Antibody Fv variants against the UPF0213 protein H16_B0156

The target was the UPF0213 protein H16_B0156 of Cupriavidus necator: MSADSAWYLYLLECTGDSIYTGITTDVARRFAEHLSGKGAKYTRSRKPIRVLGQLRFDTKSEALKAEIEIKRLSSTQKRAFCAQLPATEPAR

The starting antibody Fv, with each chain numbered sequentially, was: VH: QVQLQQSGPRLVRPSQTLSLTCAISGDSVTSKLVAWSWIRQSPSRGLEWLGRTAYQNRWRNDYAVSVKSRITVNPDTSRNQFTLQLNSVTPEDTALYYCARTSLLKWAFDIWGQGTLVTVSS VL: QSALTQPASVSGSPGQSITISCTGTSSEVGDNEFISWYQQHPDKAPKVLLYEVSKRPSGVSSRFSGSKSGNTASLTISGLQAEDQADYHCSSLASNNRQVFGGGTKLTVL

Here is the predicted structure of the unmutated complex.
């Protein structure tokens, strides 16, 4: 348990021109889980290619609300959103 | 309830800088998934988006081509507000100026300030 | 000049349906999902009616509907009422993350 852990919304580009949306405290670890087949049912049938974008939130609640909103988007809309994010996520 | 309250001078002389402020209540200028925009309205041009500032872990500004060389939109996190600076104004910059919240998911202006009529005249 | 073309005015009688068009390029409208519509009564700030071509925010009447065909987006107001008399504006997210508006349409209810 880490009270200081940041929560990240992340989007994975997957095969079939699809995009997976999730939240986690550690994007690199979670992506590796998806790659190894230990992630979500979605990414076992649509293999992850890369992390398309990530966004840090101060609380899990904020990340969850964002996840709900972003999951409603089309792939085109998710890509437009990720285009607004920094190419490399800053630590601060 | 999110509200935007505008302030600033209503008369500016040609060649000077137009400066307006938009104070945010019920939300934060650093909120994720939104941006903070300036829009103006005149009889000859209708509504015209001028620019926005947004914080998605990093600040990003985007400006309309028509004003890009003269505009700056500045966030102020300590006062929870954002400002418009438009340099070298002419009478063509006379307009009703609005601030607005922009959704970065929907790309719509869902909350608007009350509007400030700014006249550029000698 | 506005980037998107709207008719300057339209009119209709109570109970009728009217449609306001918004025409642009393929990047502005045809291949674009980020189209929104705003209602503006005299001396008031605009208020969003539709986003993403056809979606209504909570609290907006189902009498307002949106569609798109080719490079033209449309706002349809059914069951026209006196309070619908206002200016209507379309907007889209154009290239390079720039937002654009149509020239606006004055709706008169006869």
């Amino acid at each position: 348990m880490s009270a200081d852990s940041a929560w990240y919304l992340y989007l994975l580009e997957c095969t079939g021109d699809s995009i997976y949306t999730g939240i986690t405290t550690d994007v690199a670890r979670r992506f590796a889980e998806h790659l190894s087949g230990k992630g979500a049912k979605y990414t076992r049938s649509r293999k992850p290619i890369r992390v398309l974008g990530q966004l840090r939130f101060d609380t899990k609640s904020e990340a969850l609300k964002a996840e709900i909103e972003i999951k409603r988007l089309s792939s085109t809309q998710k890509r437009a959103f990720c285009a607004q994010l920094p190419a490399t996520e800053p630590a601060r | 309830q999110v509200q935007l309250q505008q302030s600033g001078p209503r008369l500016v002389r040609p060649s000077q800088t137009l400066s307006l402020t938009c104070a945010i209540s019920g939300d934060s200028v650093t909120s994720k998934l939104v941006a903070w925009s300036w829009i103006r309205q005149s009889p000859s041009r209708g509504l015209e988006w001028l620019g926005r500032t947004a914080y998605q872990n990093r600040w990003r500004n985007d400006y309309a081509v028509s004003v890009k060389s003269r505009i700056t939109v500045n966030p102020d996190t300590s006062r929870n507000q954002f400002t418009l600076q438009l340099n070298s104004v002419t009478p063509e910059d006379t307009a009703l100026y609005y601030c607005a919240r922009t959704s970065l998911l929907k790309w719509a202006f869902d909350i608007w300030g009350q509007g400030t009529l700014v006249t550029v005249s000698s | 000049q506005s980037a998107l073309t709207q008719p300057a005015s339209v009119s209709g009688s109570p109970g009728q349906s009217i449609t306001i068009s918004c025409t642009g390029t393929s990047s502005e409208v045809g291949d674009n999902e980020f189209i929104s519509w705003y209602q503006q009564h005299p001396d008031k700030a605009p208020k969003v009616l539709l986003y993403e071509v056809s979606k209504r925010p909570s609290g907006v009447s189902s009498r307002f509907s949106g569609s798109k065909s080719g490079n033209t987006a449309s706002l349809t107001i059914s069951g026209l009422q006196a309070e619908d008399q206002a200016d209507y504006h379309c907007s889209s997210l154009a290239s390079n993350n720039r937002q654009v508006f149509g020239g606006g349409t004055k709706l008169t209810v006869l």

All structures and outcomes were computational predictions, and none was confirmed by experiment.

Round 1 tested heavy Asn57Ser + Leu105Ile, with the starting design as parent. Heavy Asn57, in CDR-H2, had touched target Leu55 and Arg56 and hydrogen-bonded to the latter's backbone. Heavy Leu105, in CDR-H3, had rested against target Glu69, Ile70, Leu73 and Phe81. The pair kept predicted affinity at about baseline, and the parent was retained. Serine made only glancing contacts, and isoleucine kept just target Glu69 and Phe81. New contacts from heavy Gln56 and Arg58 may have compensated.

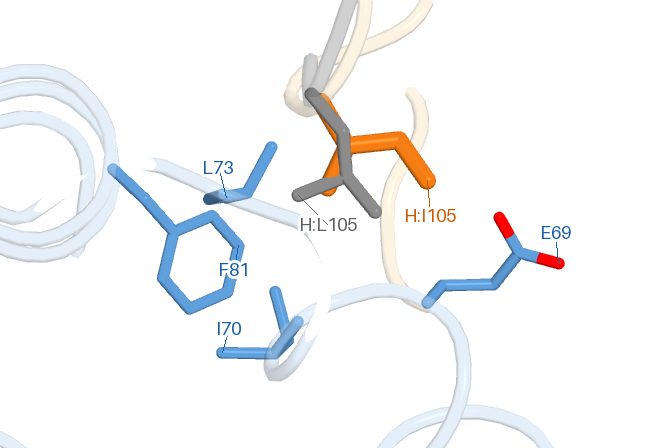
Heavy Leu105Ile, with the old side chain gray, the new one orange, and target Glu69, Ile70, Leu73 and Phe81 blue. Throughout, dashed lines are the polar contacts of just the one model drawn; the text counts only contacts that most of the models share.

Round 2 combined heavy Asn57Gly + light Asp31Ser. The asparagine had bonded to the target strand, while the CDR-L1 aspartate had no lasting contact. The pair was expected to weaken binding and was dropped. Glycine only grazed target Leu55, and light Ser31 stayed unengaged. Losing the asparagine seemed the likelier cause, although neither substitution was isolated here.

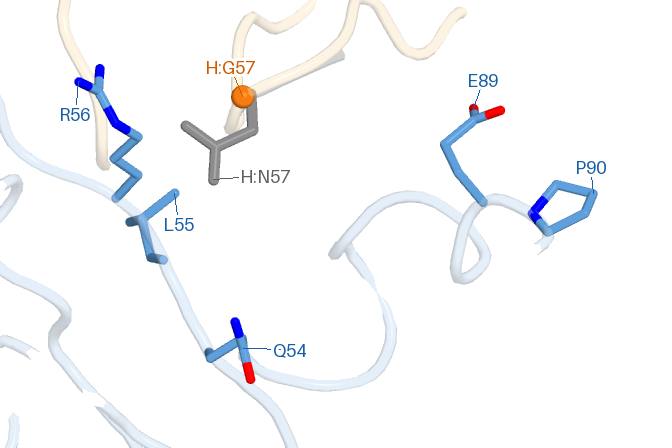
Heavy Asn57Gly beside target Gln54, Leu55 and Arg56.

Round 3 introduced heavy Trp107Phe + light Leu93Phe in CDR-H3 and CDR-L3. The tryptophan had touched target Gln84, and the leucine had no steady partner. Incorporating the pair boosted predicted affinity, and this variant became the parent. Heavy Phe107 lay against target Ala80, Phe81 and Gln84, while light Phe93 also reached Gln84. The two phenyl rings probably fitted this helical surface better, though their contributions could not be separated.

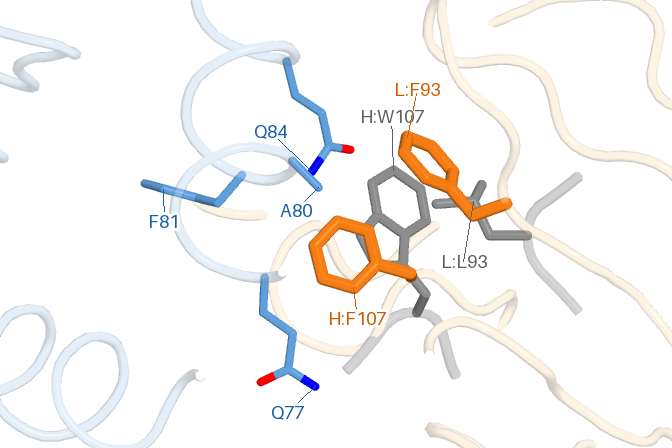
Heavy Trp107Phe + light Leu93Phe with target Gln77, Ala80, Phe81 and Gln84.

Round 4 made heavy Asn57Gly alone, removing the amide bonded to the backbone of target Arg56. The prediction placed it below the parent, which was kept. Glycine scarcely reached that arginine, and heavy Lys32 and Leu105 lost contact with target Leu55 and Ile70, respectively. In this setting, the lost bond or a more flexible loop may have been costly.

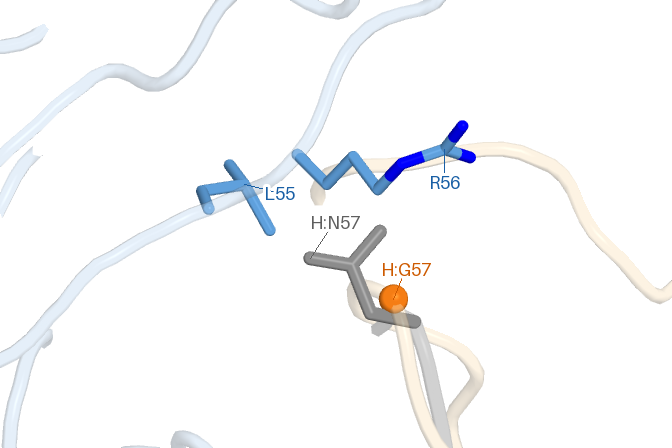
Heavy Asn57Gly beside target Leu55 and Arg56.

Round 5 applied heavy Asn57Ser + Leu105Ile to the current parent, where the asparagine had bonded to target Arg56 and the leucine had touched target Glu69, Ile70 and Phe81. Set against the parent, the variant showed inferior modelled binding and was discarded. Isoleucine kept the same partners, whereas serine bonded to target Glu89 instead. Leaving the strand may have hurt, but the contrast with round 1 suggested that the cost depended on the surrounding residues.

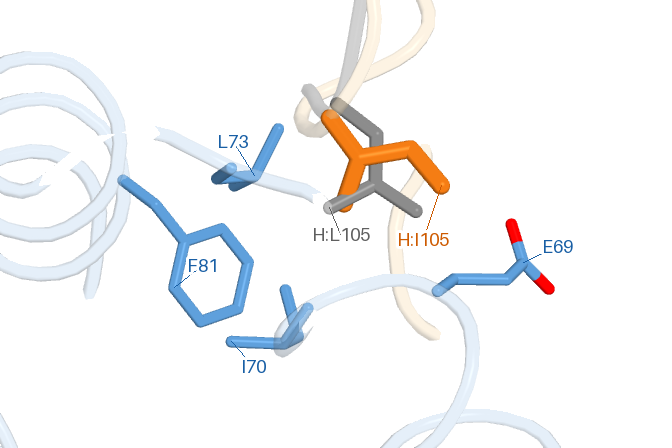
Heavy Leu105Ile among target Glu69, Ile70, Leu73 and Phe81.

Round 6 tested heavy Arg58Tyr + light Phe93Gln. The CDR-H2 arginine had touched target Pro86, bonded to the Ala87 backbone and formed a salt bridge with Glu89; the phenylalanine had leaned on target Gln84. Relative to the parent, the pair lowered predicted affinity and was not kept. Tyrosine met target Pro86 and bonded to the Thr88 backbone, while glutamine bonded to target Gln84. These bonds apparently did not repay the loss of the charge pair, the aromatic packing, or both.

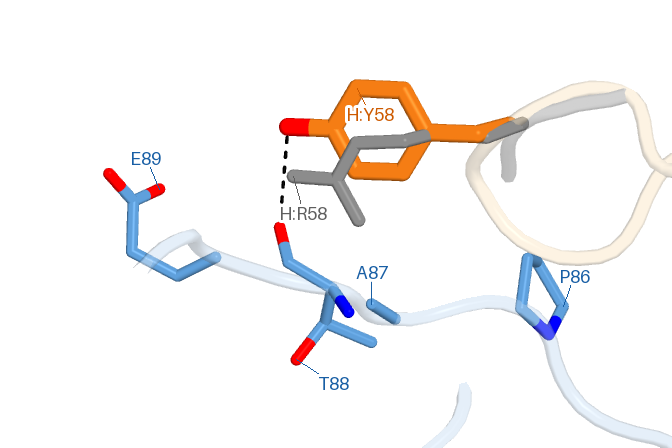
Heavy Arg58Tyr along target Pro86, Ala87, Thr88 and Glu89.

Round 7 made heavy Gln56Asn, shortening a CDR-H2 side chain that had touched target Leu85 and Pro86. It was expected to leave binding much as it was, so the parent stood. Asparagine bonded to the backbone of target Gln54 and touched Leu55 and Pro86. Heavy Asn57 lost its own bond to the strand, perhaps cancelling any gain.

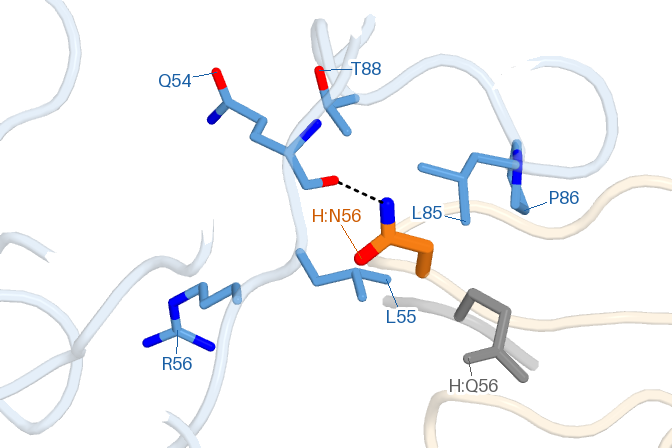
Heavy Gln56Asn with target Gln54, Leu55, Leu85 and Pro86.

Round 8 combined heavy Arg52Gln + Gln56Val in CDR-H2. The original arginine had hydrogen-bonded to target Gln84, and the original glutamine had touched target Leu85 and Pro86. Incorporating both did not appreciably alter computed affinity, and the parent remained. Heavy Gln52 hardly reached target Gln84, but valine met target Leu55, Leu85 and Pro86. Added nonpolar contact may have balanced the lost hydrogen bonding.

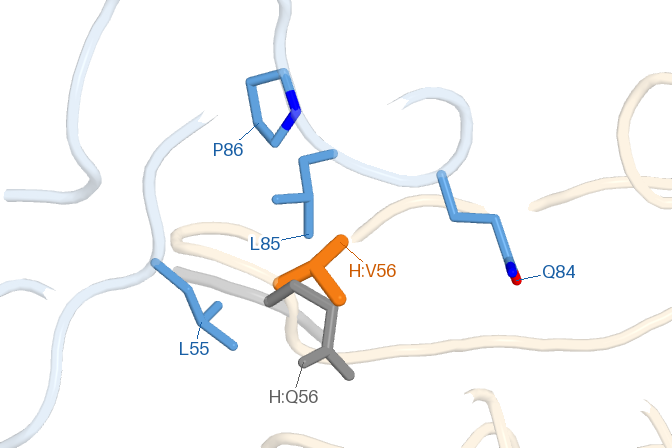
Heavy Gln56Val with target Leu55, Gln84, Leu85 and Pro86.

Round 9 tested heavy Asn57Gly + Arg60Lys. Both CDR-H2 residues had bonded to the target backbone, the asparagine at Arg56 and the arginine at Ala83 and Leu85. The prediction placed the variant about level with the parent, which was retained. Glycine had no steady contact, and lysine lay along target Gln84, Leu85 and Pro86 without those bonds. A new salt bridge from light Glu52 to target Arg72 may have helped, but the contacts did not clearly explain why glycine was tolerated here.

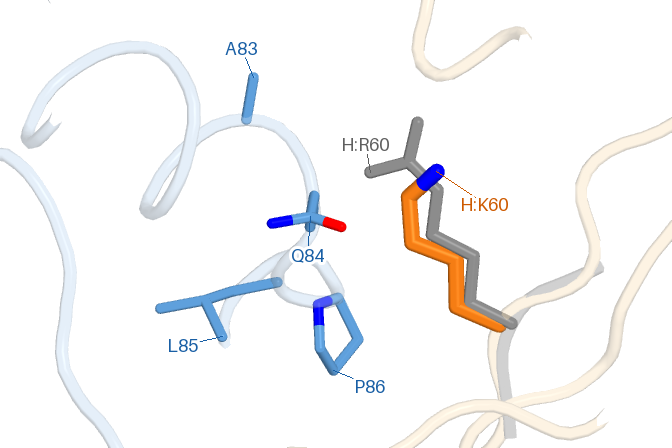
Heavy Arg60Lys beside target Ala83, Gln84, Leu85 and Pro86.

Round 10 introduced heavy Ala54Leu + Gln56Asn in CDR-H2. The alanine had no lasting contact, and the glutamine had rested on target Leu85 and Pro86. Set against the parent, this variant showed superior predicted binding and replaced it. Leucine brushed target Gln84, Leu85 and Pro86, while asparagine bonded to the target Gln54 backbone and heavy Asn57 again lost its strand bond. Since heavy Gln56Asn alone had been neutral, the leucine probably mattered, either by filling space or by positioning the asparagine.

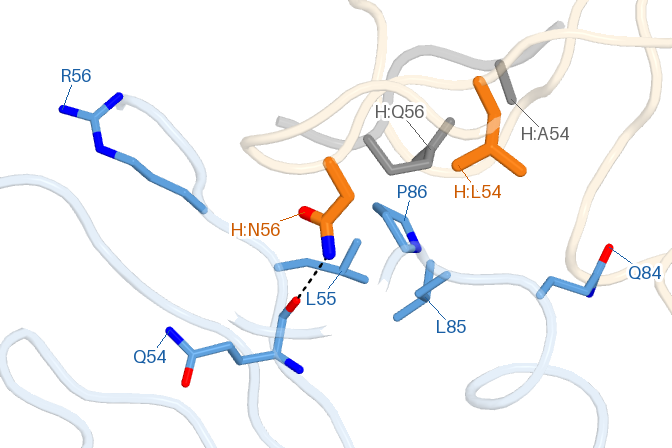
Heavy Ala54Leu + Gln56Asn with target Gln54, Leu55, Gln84, Leu85 and Pro86.

Round 11 made heavy Lys32Gln in CDR-H1, where lysine had touched target Phe57. With the parent as baseline, it raised predicted affinity slightly and was carried forward. Glutamine touched both target Leu55 and Phe57, and a neutral side chain may have suited this nonpolar patch a little better.

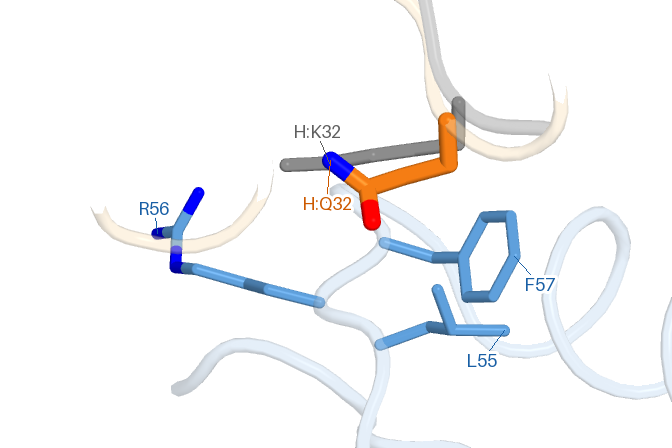
Heavy Lys32Gln beside target Leu55, Arg56 and Phe57.

Round 12 tested heavy Arg52Ser + Arg58Asn. The first arginine had bonded to target Gln84; the second had touched target Pro86 and bonded to the Ala87 backbone. The pair was expected to weaken binding and was set aside. Serine had no steady partner, while asparagine kept the backbone bond but lost the proline contact. Shorter reach at either position could have accounted for the decline.

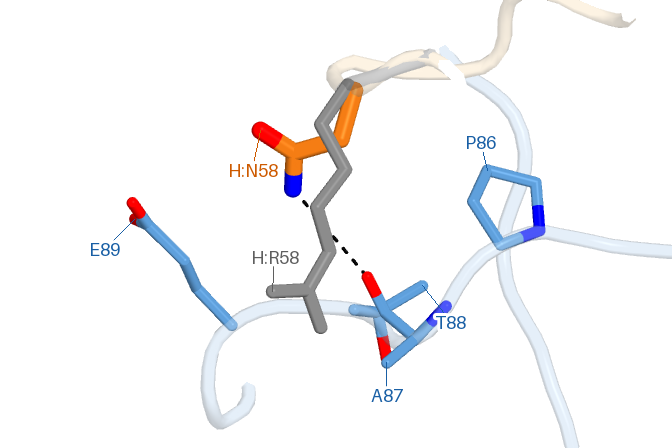
Heavy Arg58Asn along target Pro86, Ala87, Thr88 and Glu89.

Round 13 made heavy Arg60His. The arginine had bonded to the backbone of target Ala83 and Leu85 and touched Gln84 and Pro86. Incorporating histidine reduced modelled affinity, so the parent stayed. Of those contacts, only the one with proline survived. Histidine probably could not extend along this segment as arginine and lysine had.

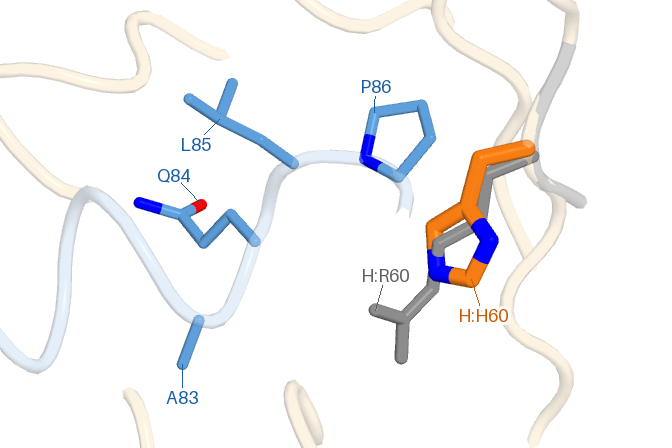
Heavy Arg60His beside target Ala83, Gln84, Leu85 and Pro86.

Round 14 combined heavy Asn56Arg + Leu104Met. The asparagine had bonded to the target Gln54 backbone and touched Leu85 and Pro86. The CDR-H3 leucine had touched target Phe81 and Gln84, bonding to the latter through its own backbone. The prediction placed the pair far below the parent, and it was rejected. Arginine touched target Leu55 and Leu85 and bonded to Gln84, which lost its bonds to heavy Arg52 and the backbone at heavy position 104. Methionine lost target Phe81. Crowding by arginine, poorer packing by methionine, or both may have been responsible.

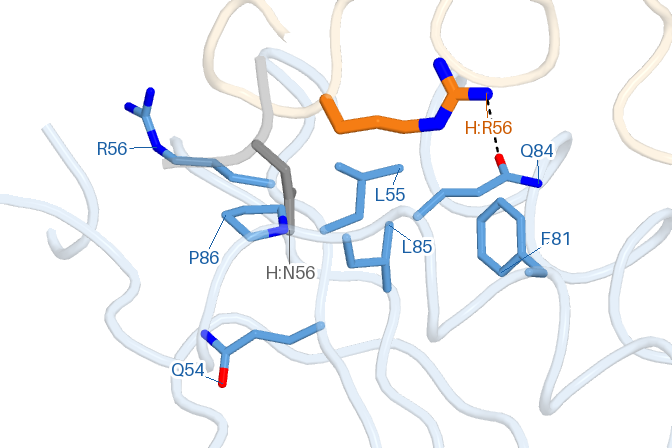
Heavy Asn56Arg with target Gln54, Leu55, Gln84, Leu85 and Pro86.

The best design carried heavy Lys32Gln + Ala54Leu + Gln56Asn + Trp107Phe and light Leu93Phe. It was predicted to bind far better than the start, with a confidently modelled interface. Its sequence was: VH: QVQLQQSGPRLVRPSQTLSLTCAISGDSVTSQLVAWSWIRQSPSRGLEWLGRTLYNNRWRNDYAVSVKSRITVNPDTSRNQFTLQLNSVTPEDTALYYCARTSLLKFAFDIWGQGTLVTVSS VL: QSALTQPASVSGSPGQSITISCTGTSSEVGDNEFISWYQQHPDKAPKVLLYEVSKRPSGVSSRFSGSKSGNTASLTISGLQAEDQADYHCSSFASNNRQVFGGGTKLTVL

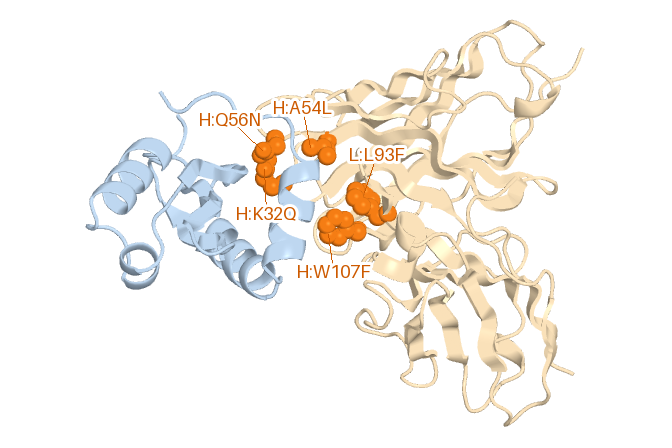
The final complex, with the target pale blue, the binder pale orange and side chains differing from the start as orange spheres.

The predictions favored nonpolar cover for the target helix at Ala80, Phe81 and Gln84, supplied by heavy Leu104, Leu105 and Phe107 and light Phe34 and Phe93. Around it, heavy Arg52 and light Asn97 hydrogen-bonded to target Gln84, and light Glu33 and Glu52 to target Gln77. Along target Ala83 to Ala87, they favored long hydrogen-bond donors, heavy Arg58 and Arg60, with heavy Leu54 against the proline. The target strand was best served by neutral amides: heavy Gln32 and, in company with heavy Leu54, heavy Asn56.

The predictions disfavored heavy His60 and, in most settings tried, replacing heavy Asn57 with a smaller residue. They also argued against heavy Arg58Tyr + light Phe93Gln, heavy Arg52Ser + Arg58Asn and, most strongly, heavy Asn56Arg + Leu104Met, each tested only as a pair.